# Fitting an antibody Fv to a KTSC domain

This site asks a binder to cover aromatic and aliphatic side chains while accommodating the arginines, lysines, aspartate and exposed backbone that lie among them. The target is a KTSC domain-containing protein from a Verrucomicrobiota bacterium, and the sequence used may be just one domain of it.

Target sequence: MNMYAHPVKLAAVDAEMFESVGYVDGSRSLFIKFRNAPALCFEKVPRFRYQGLLAAPRKDAYYKTFIKDQFIAKAVEFPAAG

Starting Fv: VH: QVQLVQSGAEVKKPGSSVKVSCKASGGDFDYLYISWVRQAPGQGLEWMGWIIIQDGDTNYAQKFQGRVIITADESSNTAYMELNSLKSEDTAVYYCAKRRDDDDNDPGGPNSVIFGIWGQGTMVTVSS VL: DIVLTQTPLSLPVSLGDQASISCRSSQSFQSSDAYNRLHWYLQKPGQSPKLLIYKLSNRASGVPDRFSGSGSGTDFTLKISRVEAEDLGVYFCSQSLLGNRTTFGAGTKLELK

Backbone model:
């Protein structure tokens, strides 16, 4: 089964670079849907980084500091239908 | 503008430890990414590791793993580099450097680790 | 880890000469983001290093247009079209790595004949 089609629950967030994030505990996968770029799945991300991103007052700064280029990322596509 | 000011030169005996400080000032920081880079006399640059001051998160070069400890004091925007079990080959100038803020609009692209601002350097001499 | 090999280690020049410095990476860059990871620094005598070229070919603020960077695959070049006295010093290439890690070349000393 293709993992990018896996039903990941995305939470809307207040950020300028991205609109929603999701996390899958079993695979330690962090999903980010960007406003103006392809969505990414980050691998082997500790849950506390996902929690920190949700809690951060400036989420774009948090992403650039703790997530971007810290973990291997792959482009993903979400199904069109909700 | 952002400046990095390091502690003064040190003379140490083999087997001892040294702790060098690097204070950042002149900016409005969400997160400060500080790297430590050393340069032995007449030699090139050698990356040792980084810290994010506000979080305490670190990453060390494999060569220094187990001997280097990088710490921070967020209240003073100061990073510290401690090198243990000193040997004569640890004689070097130790620099701190700040990662340049990412101005790339490609959120999925790599962070380019670009050191736009460097401290003045701290000479550490290890001799018997 | 990735090794950056610079050649030559010493480059004697006369003022006004064109200079060319090579940096070779032990790892081939095969993607569109490969060029974003190579940078150049200049260290003048008695000074800290200063950023010169970032992301392969972008000049840092205040760097004259006589400096240019280029390259592909594993081979990268810094060129100075007309060497001036202020250009003398040691040039280092640098490569950004995953995890915000960094490596440096051994340096090339640009010096007068």
């Amino acid at each position: 089964m293709n993992m990018y089609a896996h039903p990941v629950k995305l939470a809307a967030v207040d950020a300028e670079m991205f609109e929603s994030v999701g996390y899958v505990d079993g695979s330690r996968s962090l999903f980010i849907k960007f406003r103006n770029a392809p969505a990414l799945c980050f691998e082997k991300v500790p849950r506390f980084r996902y929690q920190g991103l949700l809690a951060a007052p400036r989420k774009d700064a948090y992403y650039k500091t703790f997530i971007k280029d810290q973990f291997i990322a792959k482009a993903v596509e979400f199904p069109a239908a909700g | 503008q952002v400046q990095l000011v390091q502690s003064g030169a040190e003379v140490k005996k083999p087997g001892s430890s040294v702790k060098v400080s690097c204070k950042a000032s002149g900016g409005d920081f969400d997160y400060l990414y500080i790297s430590w880079v050393r340069q032995a006399p007449g030699q090139g640059l050698e990356w040792m590791g980084w810290i994010i001051i506000q979080d305490g998160d670190t990453n060390y070069a494999q060569k220094f793993q187990g001997r280097v400890i990088i710490t921070a004091d967020e209240s003073s925007n100061t990073a510290y580099m401690e090198l243990n079990s000193l040997k004569s080959e640890d004689t070097a100038v130790y620099y701190c450097a700040k990662r340049r803020d990412d101005d790339d609009n490609d959120p999925g692209g790599p962070n380019s680790v670009i050191f736009g601002i460097w401290g003045q350097g701290t000479m550490v001499t290890v001799s018997s | 880890d990735i090794v950056l090999t610079q050649t030559p280690l010493s480059l004697p020049v006369s003022l006004g000469d064109q200079a060319s410095i090579s940096c070779r990476s032990s790892q081939s860059f095969q993607s569109s983001d490969a060029y974003n990871r190579l940078h150049w620094y200049l260290q003048k005598p008695g000074q800290s290093p200063k950023l010169l070229i970032y992301k392969l070919s972008n000049r840092a603020s205040g760097v004259p247009d006589r400096f240019s960077g280029s390259g592909s695959g594993t081979d990268f070049t810094l060129k100075i079209s007309r060497v001036e006295a202020e250009d003398l010093g040691v040039y280092f290439c640098s490569q950004s790595l995953l995890g915000n890690r960094t490596t440096f070349g051994a340096g090339t000393k640009l010096e007068l004949k």

Every structure here is predicted, and every outcome is computed from the modelled interface rather than measured. H: and L: mark the binder's heavy and light chains, and target residues have no prefix. Numbering is sequential along each chain, with no antibody scheme applied. Each step modifies the parent sequence, the best design up to that point.

## 1. H:N111G

H:N111, in CDR-H3, rests against K68 and D69 and hydrogen-bonds to the K68 backbone. Replacing it with glycine is predicted to be neutral, and the parent sequence stays. Only the main-chain bond to D69 survives, so either the side chain contributes little here or added flexibility offsets its removal.

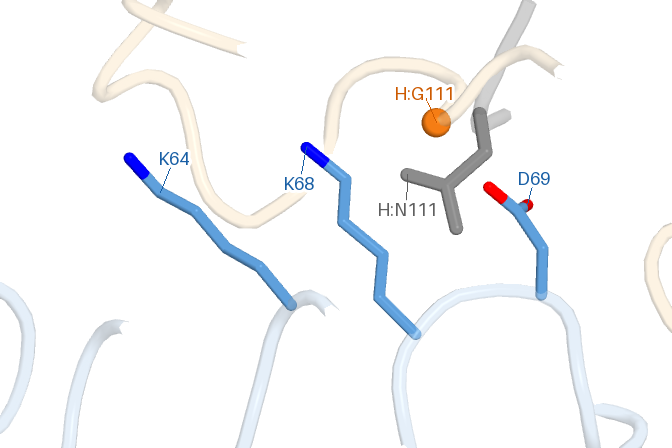
H:N111G beside K64, K68 and D69, with the old side chain gray, the new residue orange and target residues blue. Each close-up shows one of several predicted models, with close polar atoms joined by dashes; the text goes by what most predictions agree on, which may be fewer bonds.

## 2. H:D55G, H:D57G, H:P107F and L:L97A

Both aspartates pair with R49, and H:D55 also touches F66. H:P107 lies against M17, F34 and A37, its backbone bonded to Y63, while L:L97 grazes D69. The modelled interaction is essentially unchanged, and nothing is kept.

The glycines and alanine make no lasting contact, and the phenylalanine only brushes M17 and K68. H:Y33 also lets go of T65 and Q70, and H:D102 loses its salt bridge to K68. The contacts do not explain why this costs so little.

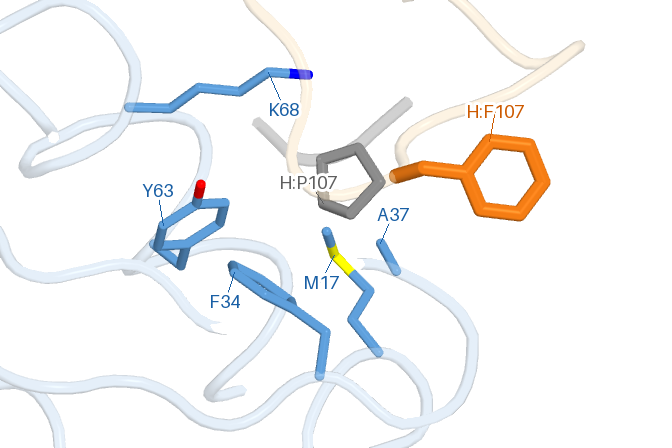
H:P107F with M17, F34, A37, Y63 and K68.

## 3. H:I52F

H:I52, in CDR-H2, sits against the helical residues T65 and F66. Phenylalanine brings a large predicted loss and is discarded. The complex can no longer be placed reliably, perhaps because the ring is too bulky for the space beside the helix.

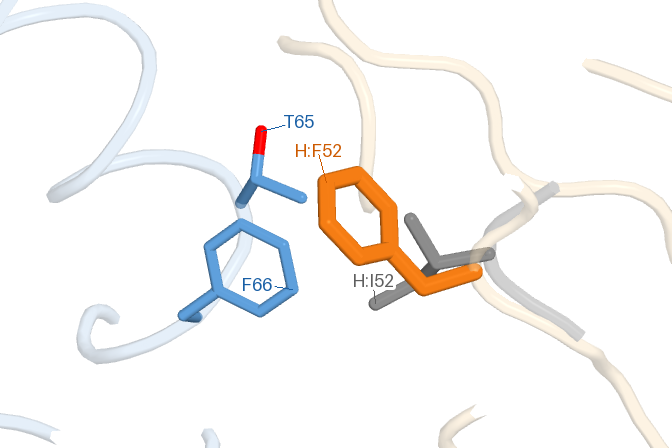
H:I52F laid onto the parent pose, with T65 and F66.

## 4. H:D30L and H:D106Q

H:D30 forms a salt bridge with R58 and touches A61, while H:D106 bonds to K68 through its backbone. The pair is predicted to be strongly deleterious, so both aspartates stay. No dependable pose emerges. Losing the R58 pairing is a plausible cause, but neither substitution is tested alone.

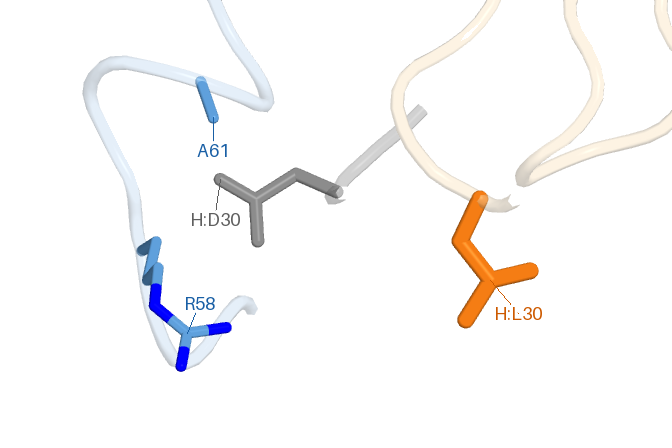
H:D30L superimposed on the parent pose, near R58 and A61.

## 5. H:Y33F

H:Y33, in CDR-H1, leans on T65 and hydrogen-bonds to Q70. Without its hydroxyl the modelled interaction gets stronger, and H:Y33F enters the parent sequence.

The ring still meets T65, but the Q70 bond goes, as do the contacts of H:P107 with M17 and of L:R37 and L:L98 with D69. These losses cannot explain a gain. Possibly the hydroxyl costs more to desolvate than its bond repays.

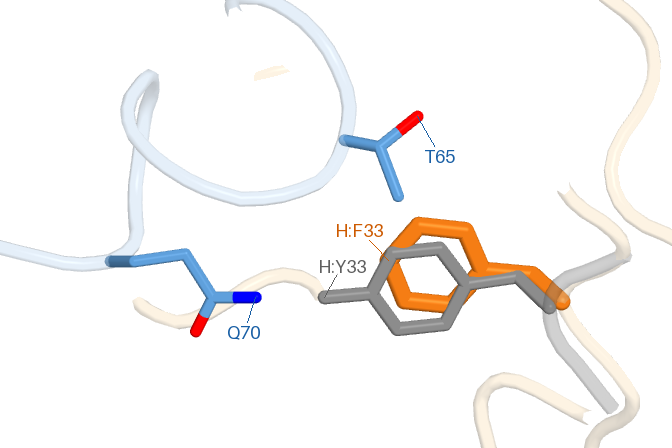
H:Y33F next to T65 and Q70.

## 6. L:G99F

L:G99, in CDR-L3, bonds to D69 backbone to backbone. With phenylalanine the modelled interaction gets weaker, so glycine remains. The ring reaches Q70 and I72, and H:R99 finds the K64 backbone, but the D69 bond disappears. A close main-chain approach seems worth more here than added packing.

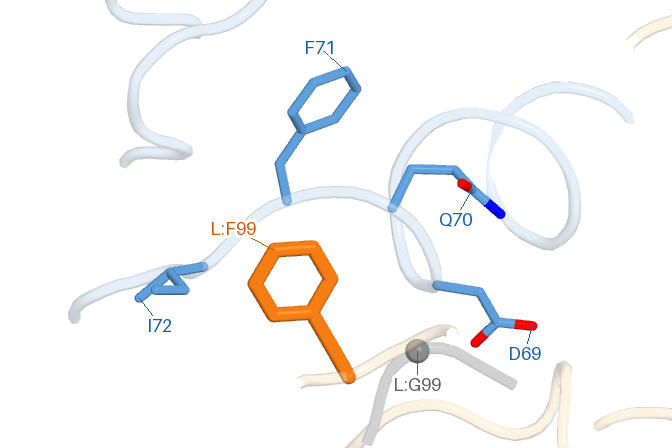
L:G99F alongside D69, Q70, F71 and I72.

## 7. H:F33W, H:D55I, H:D57N and H:P107F

H:F33 touches T65, both aspartates pair with R49, and H:D55 also meets F66. H:P107 contacts F34, A37 and Y63. The result is a large predicted loss, and the set is dropped.

There is no trustworthy pose to inspect. Step 2 tolerates H:P107F and removal of both charges, which casts suspicion on the tryptophan or the particular CDR-H2 replacements without isolating any of them.

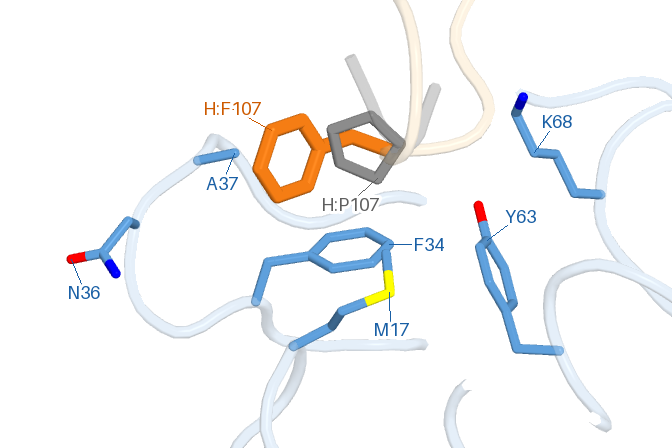
H:P107F shown with M17, F34, N36, A37, Y63 and K68.

## 8. H:F33L, H:D57E, H:G108E and L:Y35I

In the parent sequence H:F33 meets T65, H:D57 pairs with R49, H:G108 skims L40 and Y63, and L:Y35 has no stable partner. Together the substitutions are predicted to be neutral, and none is adopted.

H:E57 keeps the salt bridge, while the other new residues make no persistent contact. H:N105 gains M17 and K64, and H:P107 settles against Y63, perhaps offsetting the lost contacts of H:W50 with Q70 and H:D55 with R49.

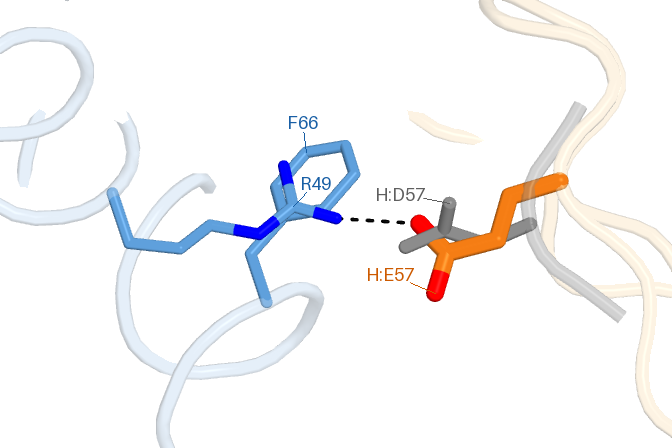
H:D57E with R49 and F66.

## 9. H:I52R and H:P110L

H:I52 covers T65 and F66, whereas H:P110 only glances off K68 and D69. The modelled interaction gets much weaker, and the parent sequence stands. No reliable pose is found. A long, charged residue at H:52 would fit the crowding suspected in step 3, though H:P110L may contribute.

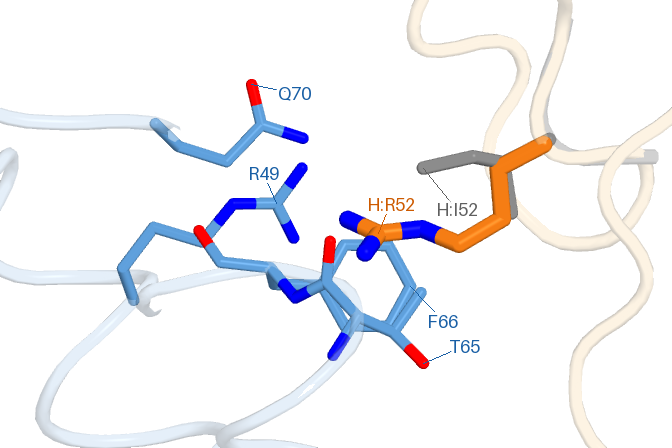
H:I52R overlaid on the parent pose, with R49, T65, F66 and Q70.

## 10. H:P107D

H:P107 rests on F34 and A37, with a main-chain bond to Y63. Aspartate is predicted to be strongly deleterious and is not retained. It finds no steady partner, and neighbouring H:D106 loses its bond to K68, although contacts with K64, D69 and F71 appear elsewhere. A carboxylate probably suits this nonpolar patch poorly, whereas the phenylalanine of step 2 is at least hydrophobic.

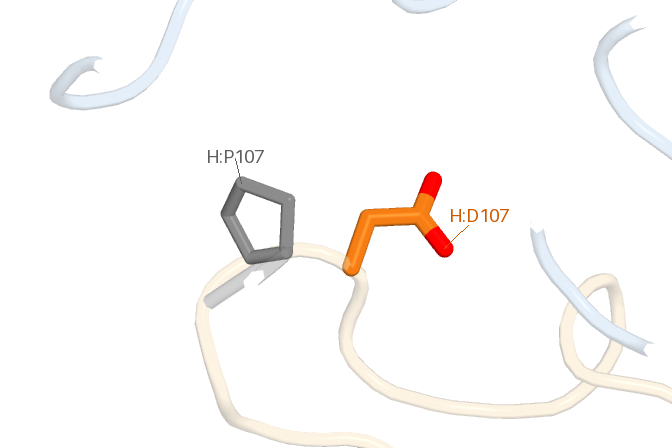
H:P107D with the old binder laid onto the new pose, and no target residue near enough to draw.

## 11. H:R100Q and H:G108L

H:R100 has no consistent target contact, and H:G108 lightly touches L40 and Y63. This pair gives a predicted gain, and both are carried forward.

The leucine lies against A37, P38 and L40. Around it, H:N105 bonds to K64, H:P107 regains M17, and the H:G109 backbone bonds to K68. Covering nonpolar surface is the likely benefit, though H:R100Q, still out of contact, might ease repulsion from the target's basic residues.

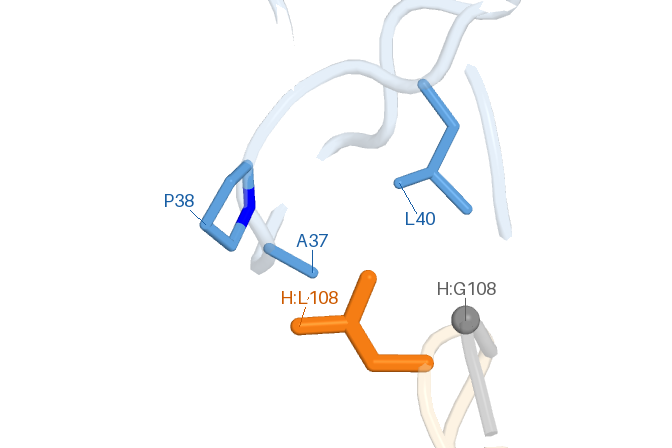
H:G108L with A37, P38 and L40.

## 12. H:D101P and H:N111V

H:D101 makes no lasting contact. H:N111 now bonds to the backbones of K64 and K68 while lying against K68 and D69. A predicted loss follows, and neither substitution is kept.

Valine preserves the packing and the main-chain bond to D69 but lacks the amide's bonds, and proline gains no partner. H:L108 reaches F34, while H:D30 slips from A61, H:I52 from T65 and H:G109 from K68, suggesting a shifted fit.

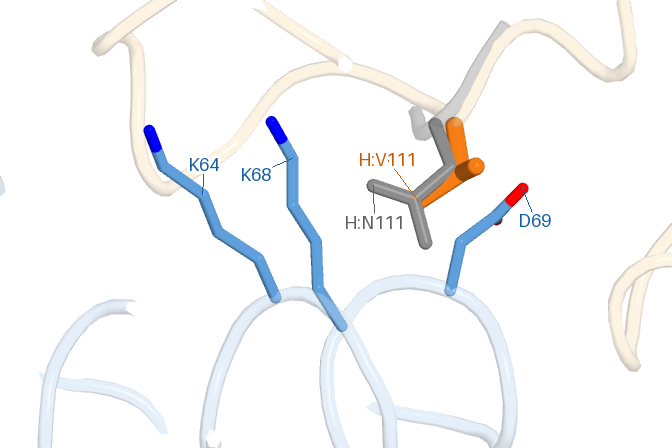
H:N111V near K64, K68 and D69.

## 13. H:N111V

The same asparagine, bonded to the K64 and K68 backbones, is now replaced alone. The modelled interaction again gets weaker, leaving the parent sequence unchanged.

Valine keeps the packing and the D69 bond but loses the side-chain hydrogen bonds. Since glycine is tolerated in step 1, albeit in an earlier background, those bonds may not be the whole explanation. A β-branched residue may also strain this loop.

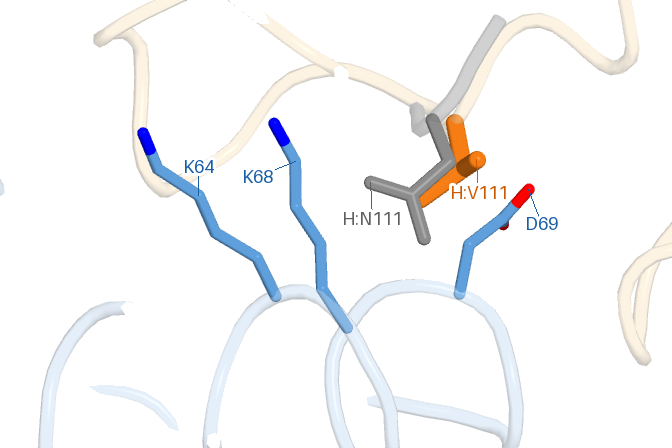
The single substitution H:N111V, with K64, K68 and D69.

## 14. H:G109S, H:P110G, H:N111V and H:S112G

The H:G109 backbone bonds to K68, H:P110 grazes K68 and D69, H:N111 engages K64, K68 and D69, and H:S112 has no regular partner. Rewriting this stretch is predicted to be beneficial, and all four substitutions join the parent sequence.

H:S109 keeps the K68 bond, while H:G110 and H:V111 touch only lightly. The H:G112 backbone now bonds to D69, H:R99 forms a salt bridge with D69, and H:P107 presses on Y63. The new glycines probably let the loop rearrange around valine, although no single substitution can take the credit.

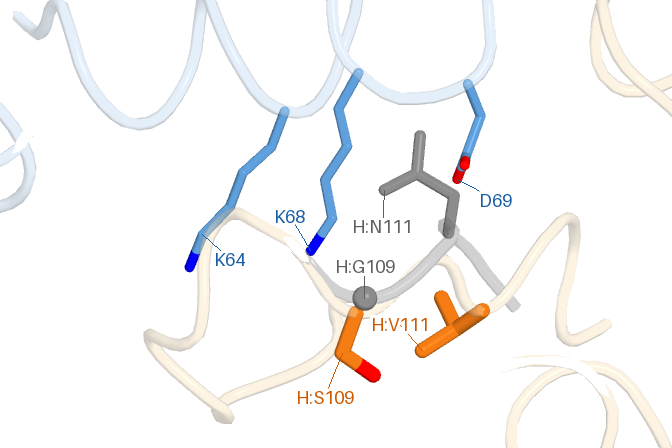
H:N111V and H:G109S with K64, K68 and D69.

## 15. H:I52V, L:Y35L, L:L38I and L:L97Q

H:I52 contacts T65 and F66, and none of the three light-chain residues steadily touches the target. The modelled interaction gets stronger, and the set is kept.

Valine holds both contacts, L:Q97 brushes D69, and the other two remain unengaged. H:N105 takes over M17 from H:P107, which also stops packing against Y63, and the H:R99 salt bridge goes. A smaller H:52 agrees with the idea of a tight space, but the contacts do not identify the source of the gain.

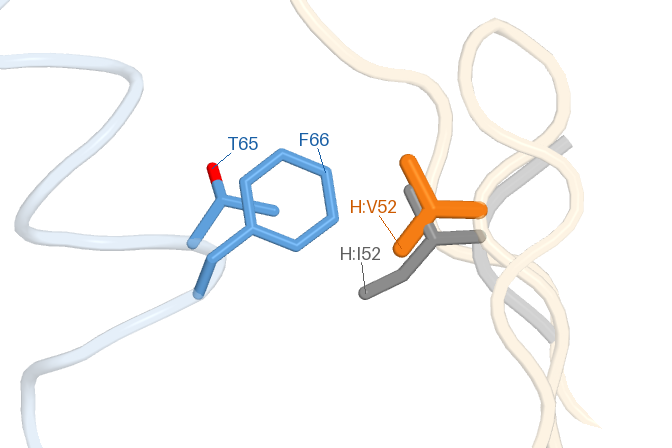
H:I52V beside T65 and F66.

## What this target wants from a binder

Step 15 yields the best design overall, with a modelled interaction far stronger than at the start and a confidently predicted interface.

Final Fv: VH: QVQLVQSGAEVKKPGSSVKVSCKASGGDFDYLFISWVRQAPGQGLEWMGWIVIQDGDTNYAQKFQGRVIITADESSNTAYMELNSLKSEDTAVYYCAKRQDDDDNDPLSGVGVIFGIWGQGTMVTVSS VL: DIVLTQTPLSLPVSLGDQASISCRSSQSFQSSDALNRIHWYLQKPGQSPKLLIYKLSNRASGVPDRFSGSGSGTDFTLKISRVEAEDLGVYFCSQSQLGNRTTFGAGTKLELK

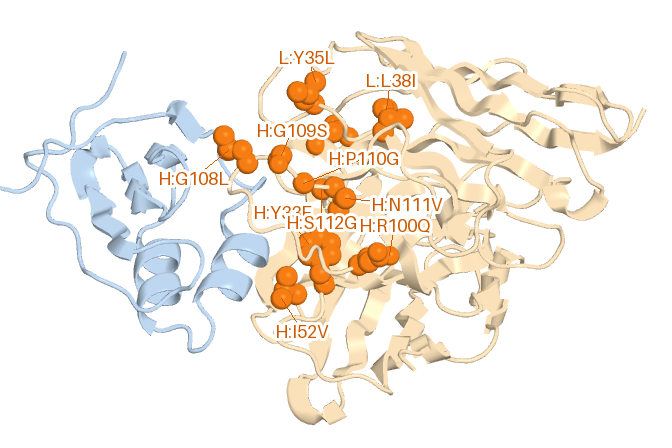
The final complex, with the target pale blue, the binder pale orange and side chains that differ from the start as orange spheres.

On the helix around T65 and F66, the predictions favor a compact aliphatic residue at H:52. H:Y31 covers the same helix and H:W50 meets Q70, though neither is varied. Acidic residues face the arginines: H:D30 at R58 looks worth preserving, while the pairing of H:D55 and H:D57 with R49 is dispensable in at least one combination.

In CDR-H3, the predictions favor proline at H:107 and probably leucine at H:108, covering F34, A37 and L40. Much of the remaining recognition uses the binder's main chain, with CDR-H3 bonding to Y63, K64 and K68, and L:G99 to D69. Nearby, L:R37 pairs with D69 and L:L98 covers Q70, F71 and I72.

The models argue against bulk at H:52 or L:99, aspartate at H:107 and a tyrosine hydroxyl at H:33. Valine at H:111 appears in a predicted gain only when its neighbours change too, so that stretch is best designed as a unit.